# Mutating a minibinder against a DUF86 domain-containing protein

The target was a bacterial DUF86 domain-containing protein.

Target sequence: MGFVCGCASVCCGRLCVSSRDWIHWVRDILEAIGDIQEYTQGLDPDTFASNKRTLHAVVYCLIVIGEAERHIPEDVKARHPDAPWHSMRGMRNFLVHEYPWVSPSVIWETATKNLPPLVEPLQRMIEAEA

Starting binder sequence: NEEELREYFENSLSGFLVRLFESLVRRLIRTGDPRVRRALFSLIEDLTAEEIRFPVRQARKEAPDSPEAQEELDEFEARFDELNQ

Here is the predicted structure of the unmutated complex.
């Protein structure tokens, strides 16, 4: 039994099903950010833009982030309003259908400047809610 | 102020959609490509009024002498206003 329940004697598959199932979605966001950091390591904006394989891999990770956000309960997101939930979902909604129109420079800045600062707040979120 | 808004949009993920929208607006003005216009309209429901108005204001400043650009931006804002009524 790997989750916390307010039940003193038994938390064994009844109504004590973990209300924290969403935590793995936050971990999926963190993993995708880590993958992006690995994929972009050692590149610059120009080599990134011309490396179609890497560009597509990063776009995929951005979609994963937005898809994971969709599975996090609204009441949980309301407790952490400084996280950019709106932008994560919008990323997925647009990229799934319109990625050919996205400037590689916007993808690069998102991947290398905007995502890394989210790691610690998201880790703290998991710790606070665990 | 506009400098604070631009710095916020450029330095946070909260600005991703705005930077994406801004990039597409500039591309629309430069090329007139109807496929870019379609992509812009697909973003409207994911953006707030400020997220749309800021890049439109910047685009107007960048092409002040282009009646075609001003018409595209006017049409876009009219469509946005219609959707938010």
């Amino acid at each position: 039994m790997g989750f916390v329940c307010g039940c003193a004697s038994v938390c064994c598959g009844r109504l004590c099903v973990s209300s924290r199932d969403w935590i793995h979605w936050v971990r999926d966001i963190l993993e995708a950010i880590g993958d992006i950091q690995e994929y972009t390591q050692g590149l610059d904006p120009d080599t990134f833009a011309s490396n179609k394989r890497t560009l597509h891999a990063v776009v995929y990770c951005l979609i994963v982030i937005g898809e994971a956000e969709r599975h996090i309960p609204e009441d949980v997101k309301a407790r952490h309003p400084d996280a950019p939930w709106h932008s994560m979902r919008g990323m997925r909604n647009f990229l799934v259908h319109e990625y050919p129109w996205v400037s590689p420079s916007v993808i690069w800045e998102t991947a290398t400047k905007n995502l890394p600062p989210l790691v610690e707040p998201l880790q703290r979120m998991i710790e606070a809610e665990a | 102020n506009e400098e604070e808004l631009r710095e916020y949009f450029e330095n946070s993920l909260s600005g991703f959609l705005v930077r994406l929208f801004e990039s597409l607006v500039r591309r629309l003005i430069r090329t007139g490509d109807p496929r870019v216009r379609r992509a812009l309209f697909s973003l409207i429901e994911d953006l707030t009024a400020e997220e749309i108005r800021f890049p439109v204001r910047q685009a107007r400043k960048e092409a002040p002498d282009s009646p075609e650009a001003q018409e595209e931006l006017d049409e876009f804002e009219a469509r946005f206003d219609e959707l938010n009524q």

All structures and binding outcomes described here came from a prediction model, and none was measured.

1. The first round made E10->L and A39->T in the binder, which left it less likely to bind, by the model. Binder A39 had rested against target W101, while E10 had only grazed target N114. The model could not place the variant with confidence. A branched threonine may have crowded the tryptophan, but either mutation could have been responsible.

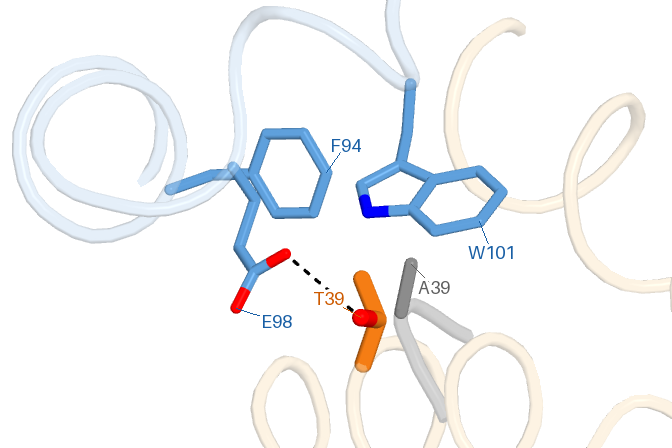
A39->T is shown near target F94, E98 and W101, with the old side chain gray, the new one orange and target residues blue. In every panel, a dashed line is a polar contact in that particular model; the text counts only contacts that most of the models share.

2. R38->W and E51->A, again made in the starting design, gave a predicted loss. Binder R38 had formed a salt bridge with target E98, and E51 a hydrogen bond with target H86. Neither new side chain could supply the same interaction, which plausibly explains why no reliable complex emerged.

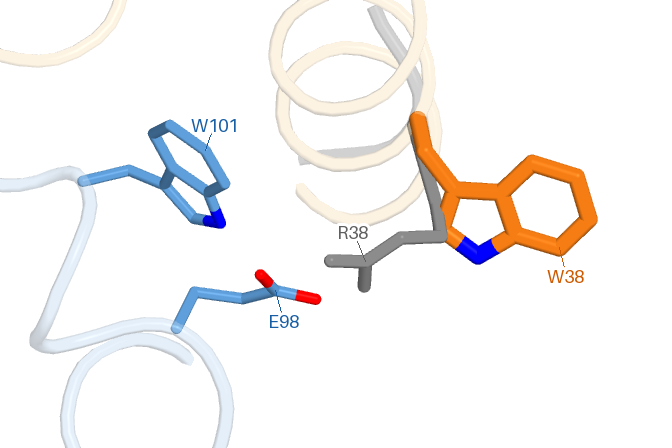
R38->W is shown with target E98 and W101.

3. With N11->L alone, the starting design was predicted to bind worse. Binder N11 had made only a glancing contact with target N114, yet the variant's position on the target became uncertain. So faint a contact does not explain the result.

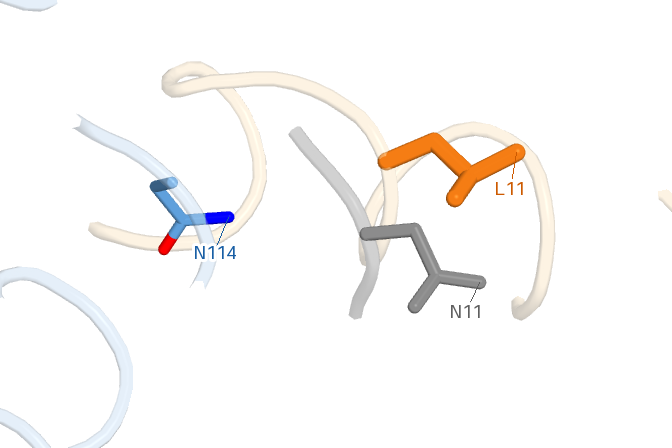
N11->L is shown beside target N114.

4. S12->T together with D46->E produced a large predicted gain. Binder position 12 brushed target N114 both before and after. At position 46, glutamate kept the aspartate's backbone hydrogen bond to target H86, its packing against G90 and its hydrogen bond to N93, and also lay against N93. The extra methylene may have let the same acidic group fit more closely, although the mutations were not tested apart. Both were carried forward in the best design so far.

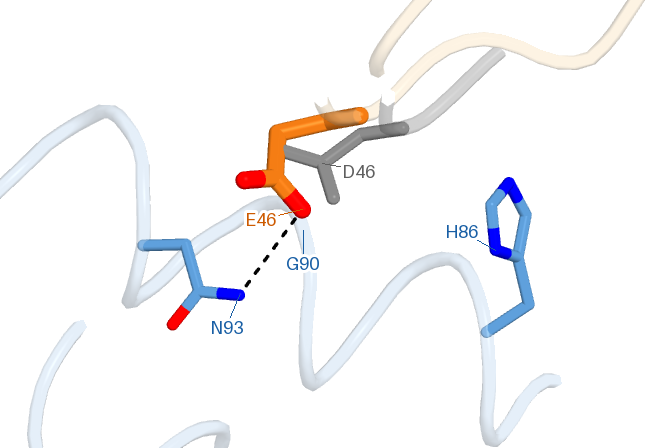
D46->E is shown with target H86, G90 and N93.

5. After L24->Q, the binder was much less likely to bind, by the model, than the round 4 design. Binder L24 had nestled against the aromatic rings of target F94 and W101, and the variant had no dependable binding arrangement. Burying a polar amide without hydrogen-bond partners is costly, so this patch probably favored a nonpolar side chain.

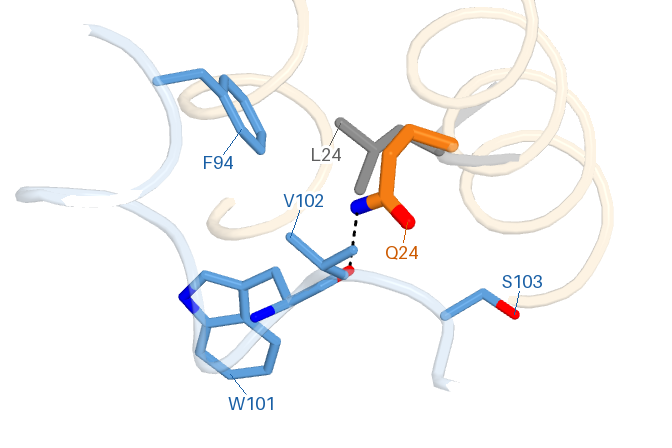
L24->Q is shown among target F94, W101, V102 and S103.

6. E10->W and E46->V brought a predicted loss against the best design so far. Binder W10 lay against target K113 and made a backbone hydrogen bond to N114, where glutamate had hardly reached either. Binder V46 retained the contacts with target H86 and G90 but lost N93, as expected of a short side chain with no polar group. Binder R19 also traded its hydrogen bond to target T110 for packing against E109, and R27 left target W101. The lost polar contacts may have outweighed the added packing.

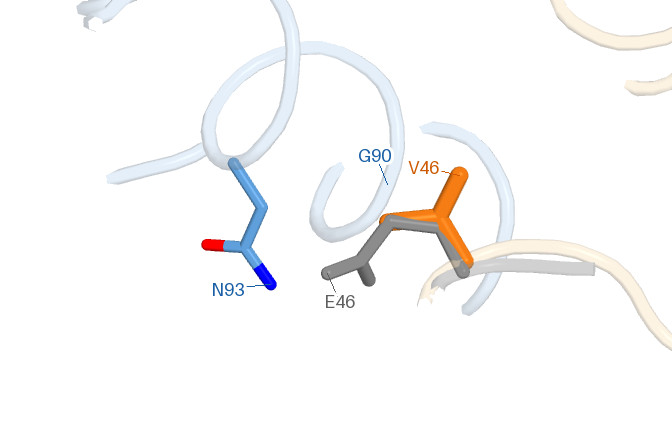
E46->V is shown with target G90 and N93.

7. The binder carrying N11->G and L17->F was predicted to bind better than the round 4 design. Binder L17 had touched target H86 and G90, whereas phenylalanine covered S87, G90 and M91. A glycine such as target G90 leaves room on a helix surface that a flat ring can fill. Binder G11 gave up the asparagine's contacts with target K113 and N114, while R19 and E46 each lost a hydrogen bond. The new ring packing may have compensated, but the gain belonged to the pair, and both were kept.

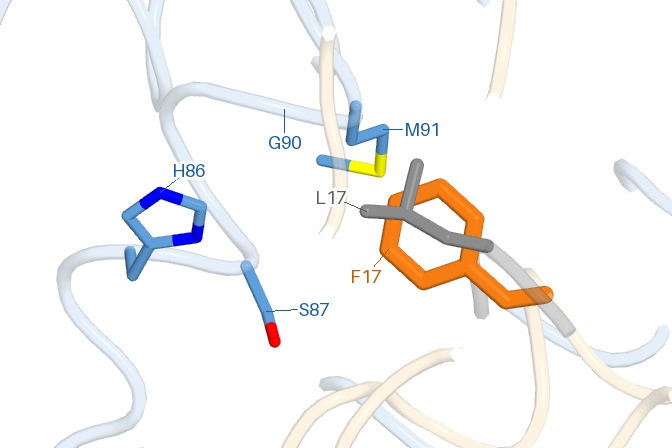
L17->F is shown with target H86, S87, G90 and M91.

8. Combining F16->L with L24->F caused a large predicted loss relative to round 7. Binder F16 had sat among target M91, L95, V106 and T110, and L24 against target F94 and W101. The model found no convincing placement for the variant. Both positions stayed hydrophobic, so shape probably mattered: leucine may have underfilled one site, or phenylalanine overfilled the other.

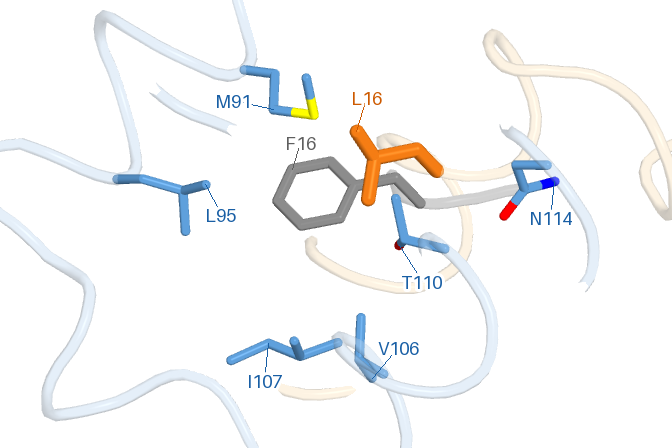
F16->L is shown among target M91, L95, V106, I107, T110 and N114.

9. S42->R made the round 7 design more likely to bind, by the model. Binder S42 had scarcely reached target F94 and E98. Arginine lay along both and formed a salt bridge with E98, suggesting that a long side chain with a positive tip suited this pairing of an aromatic ring and an acid. Binder E46 regained its packing against target G90, although E51 lost target H86 and A39 lost target E98. This became the best design so far.

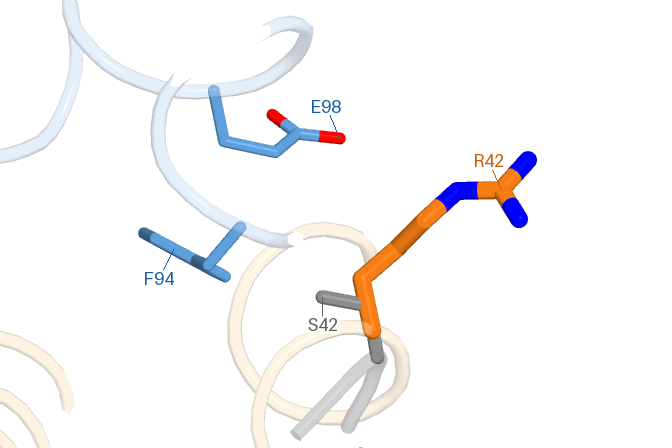
S42->R is shown with target F94 and E98.

10. With F16->M and R19->Q, the binder was predicted to bind far worse than the round 9 design. Binder M16 still met target M91 and T110 but no longer reached L95 or V106. Binder Q19 stayed against target V106 and E109 but lacked the arginine's hydrogen bond to N114, and E10 lost its backbone hydrogen bond to the same target residue. Like round 8, this hinted that position 16 needed its aromatic ring, though neither round isolated that change.

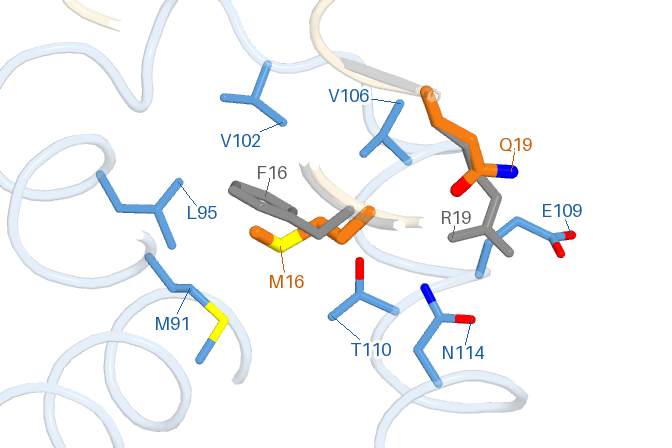
F16->M and R19->Q are shown with target M91, L95, V102, V106, E109, T110 and N114.

11. A large predicted loss followed D33->N. This binder loop residue only skimmed target W101 in either form, and the one change elsewhere was added packing of binder A39 against target E98. The contacts offer no explanation. The aspartate's charge might have helped organize the binder's own loop.

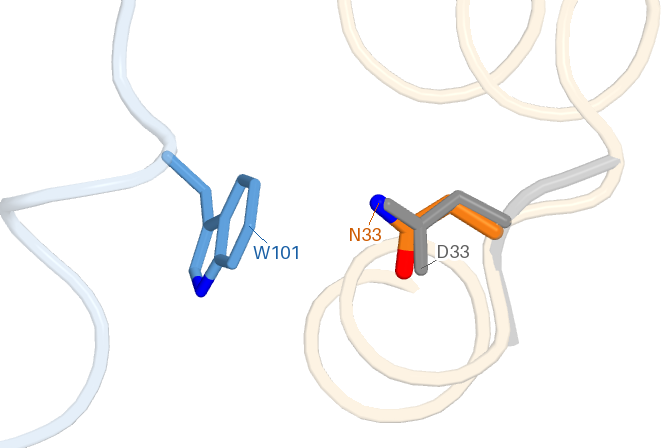
D33->N is shown near target W101.

12. R27->L left the binder much less likely to bind, by the model. In the best design so far, binder R27 had only a marginal contact with target W101, yet the leucine variant could not be positioned reliably. That contact alone seems too small to account for the loss.

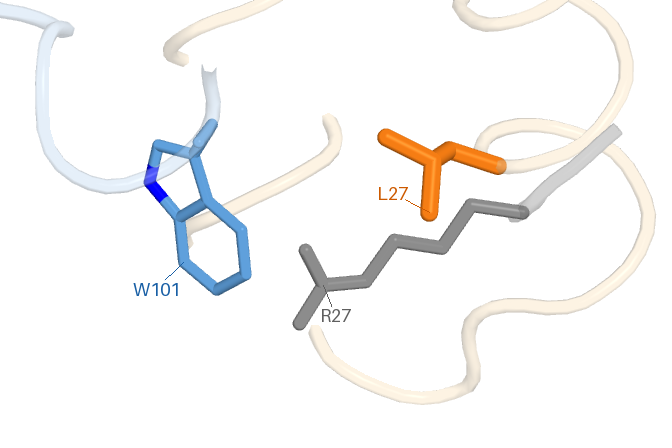
R27->L is shown near target W101, with the variant overlaid on the earlier design's pose.

13. R27->K left predicted binding essentially unchanged, and arginine was retained. Binder K27 made no lasting contact with the target, so the light touch on target W101 appeared dispensable. Read with round 12, this suggested that a positive or water-friendly side chain mattered here more than direct contact.

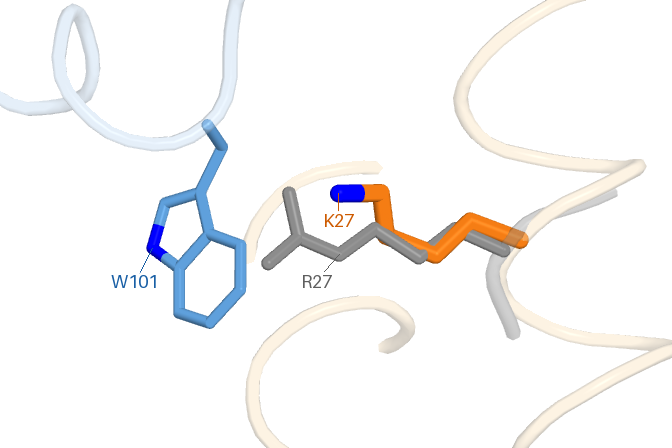
R27->K is shown near target W101.

14. L13->A with R42->Q was predicted to bind much worse than the round 9 design. Binder L13 had filled a largely hydrophobic patch formed by target P84, S87, M88 and M91, which alanine was probably too small to cover. Neutral glutamine could not reproduce the salt bridge from binder R42 to target E98. No trustworthy complex resulted, and the two effects could not be separated.

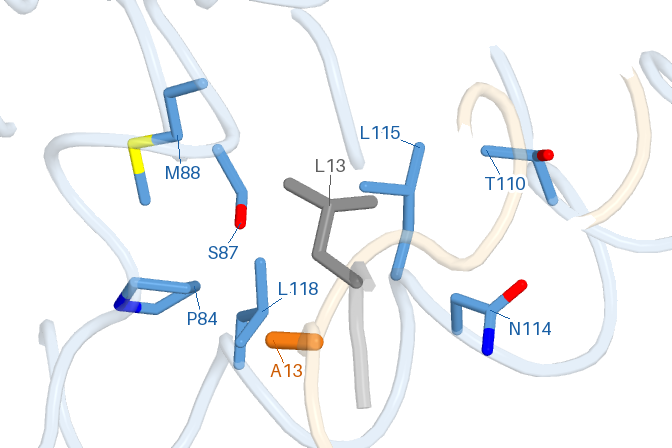
L13->A is shown with target P84, S87, M88, T110, N114, L115 and L118, with the variant overlaid on the earlier design's pose.

15. For A39->L and L43->I, the result was a large predicted loss. Binder L39 touched target F94 and E98 as well as the original partner W101, and I43 met target F94 just as leucine had. However, binder R38 lost its salt bridge to target E98, L24 lost target W101 and F17 lost target S87, while E46 gained a hydrogen bond to target H86. The added bulk at 39 may have displaced its neighbors, though the altered branching at 43 could also have contributed.

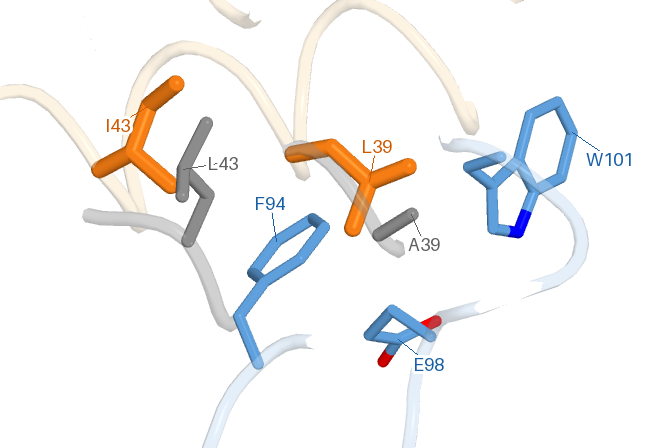
A39->L and L43->I are shown with target F94, E98 and W101.

16. V36->E made binding far less likely, by the model. Binder V36 had leaned on target W101, and the variant yielded no credible placement. Glutamate probably put a negative charge where the indole ring favored a hydrophobic neighbor.

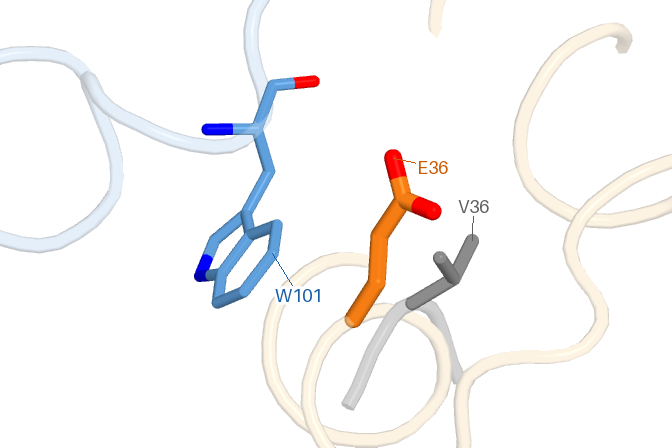
V36->E is shown beside target W101.

17. S23->T gave no clear predicted gain or loss, and serine stayed. Both side chains at this binder position merely brushed target S103 and V106, so the extra methyl group apparently added little packing and caused little crowding.

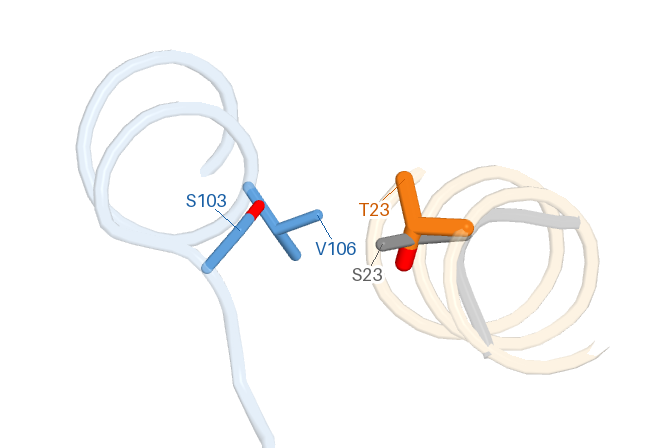
S23->T is shown with target S103 and V106.

The best design overall came from round 9. It carried N11->G, S12->T, L17->F, S42->R and D46->E, and was predicted to bind far better than the start, with a confidently modelled interface.

Final binder sequence: NEEELREYFEGTLSGFFVRLFESLVRRLIRTGDPRVRRALFRLIEELTAEEIRFPVRQARKEAPDSPEAQEELDEFEARFDELNQ

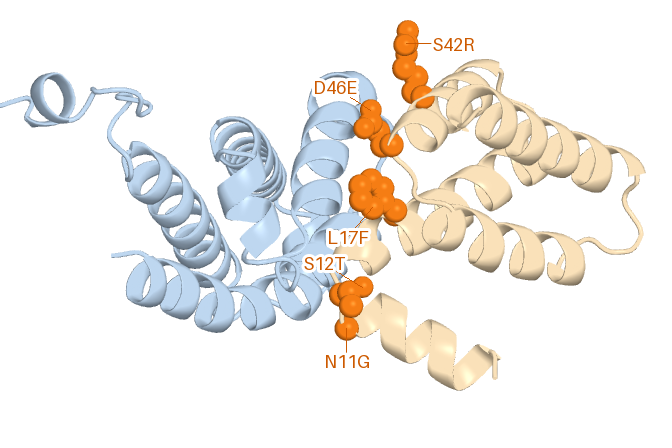
The whole final complex is shown with the target pale blue, the binder pale orange and the side chains that differ from the start as orange spheres.

For this target, the predictions favored a closely fitted hydrophobic face. On the binder's second helix, L13 covered the patch around target P84 and M88, F16 sat among target M91, L95, V106 and T110, and F17 lay over target G90. Binder L20 and L43 met target F94, while L24, R35, V36 and a small A39 surrounded target W101.

Around that face, the predictions favored long polar side chains: binder R38 and R42 paired with target E98, E46 hydrogen-bonded to target N93, and R19 to target N114. They also favored keeping binder D33 and a positive residue at 27, despite little direct contact.

The clearest changes to avoid, by the model, were polar or charged replacements at binder positions 24 and 36, leucine at 11 or 27, and asparagine at 33. Smaller side chains at 13 or 16, larger ones at 24 or 39, and removal of the salt bridges to target E98 also accompanied predicted losses, although that evidence came from paired mutations.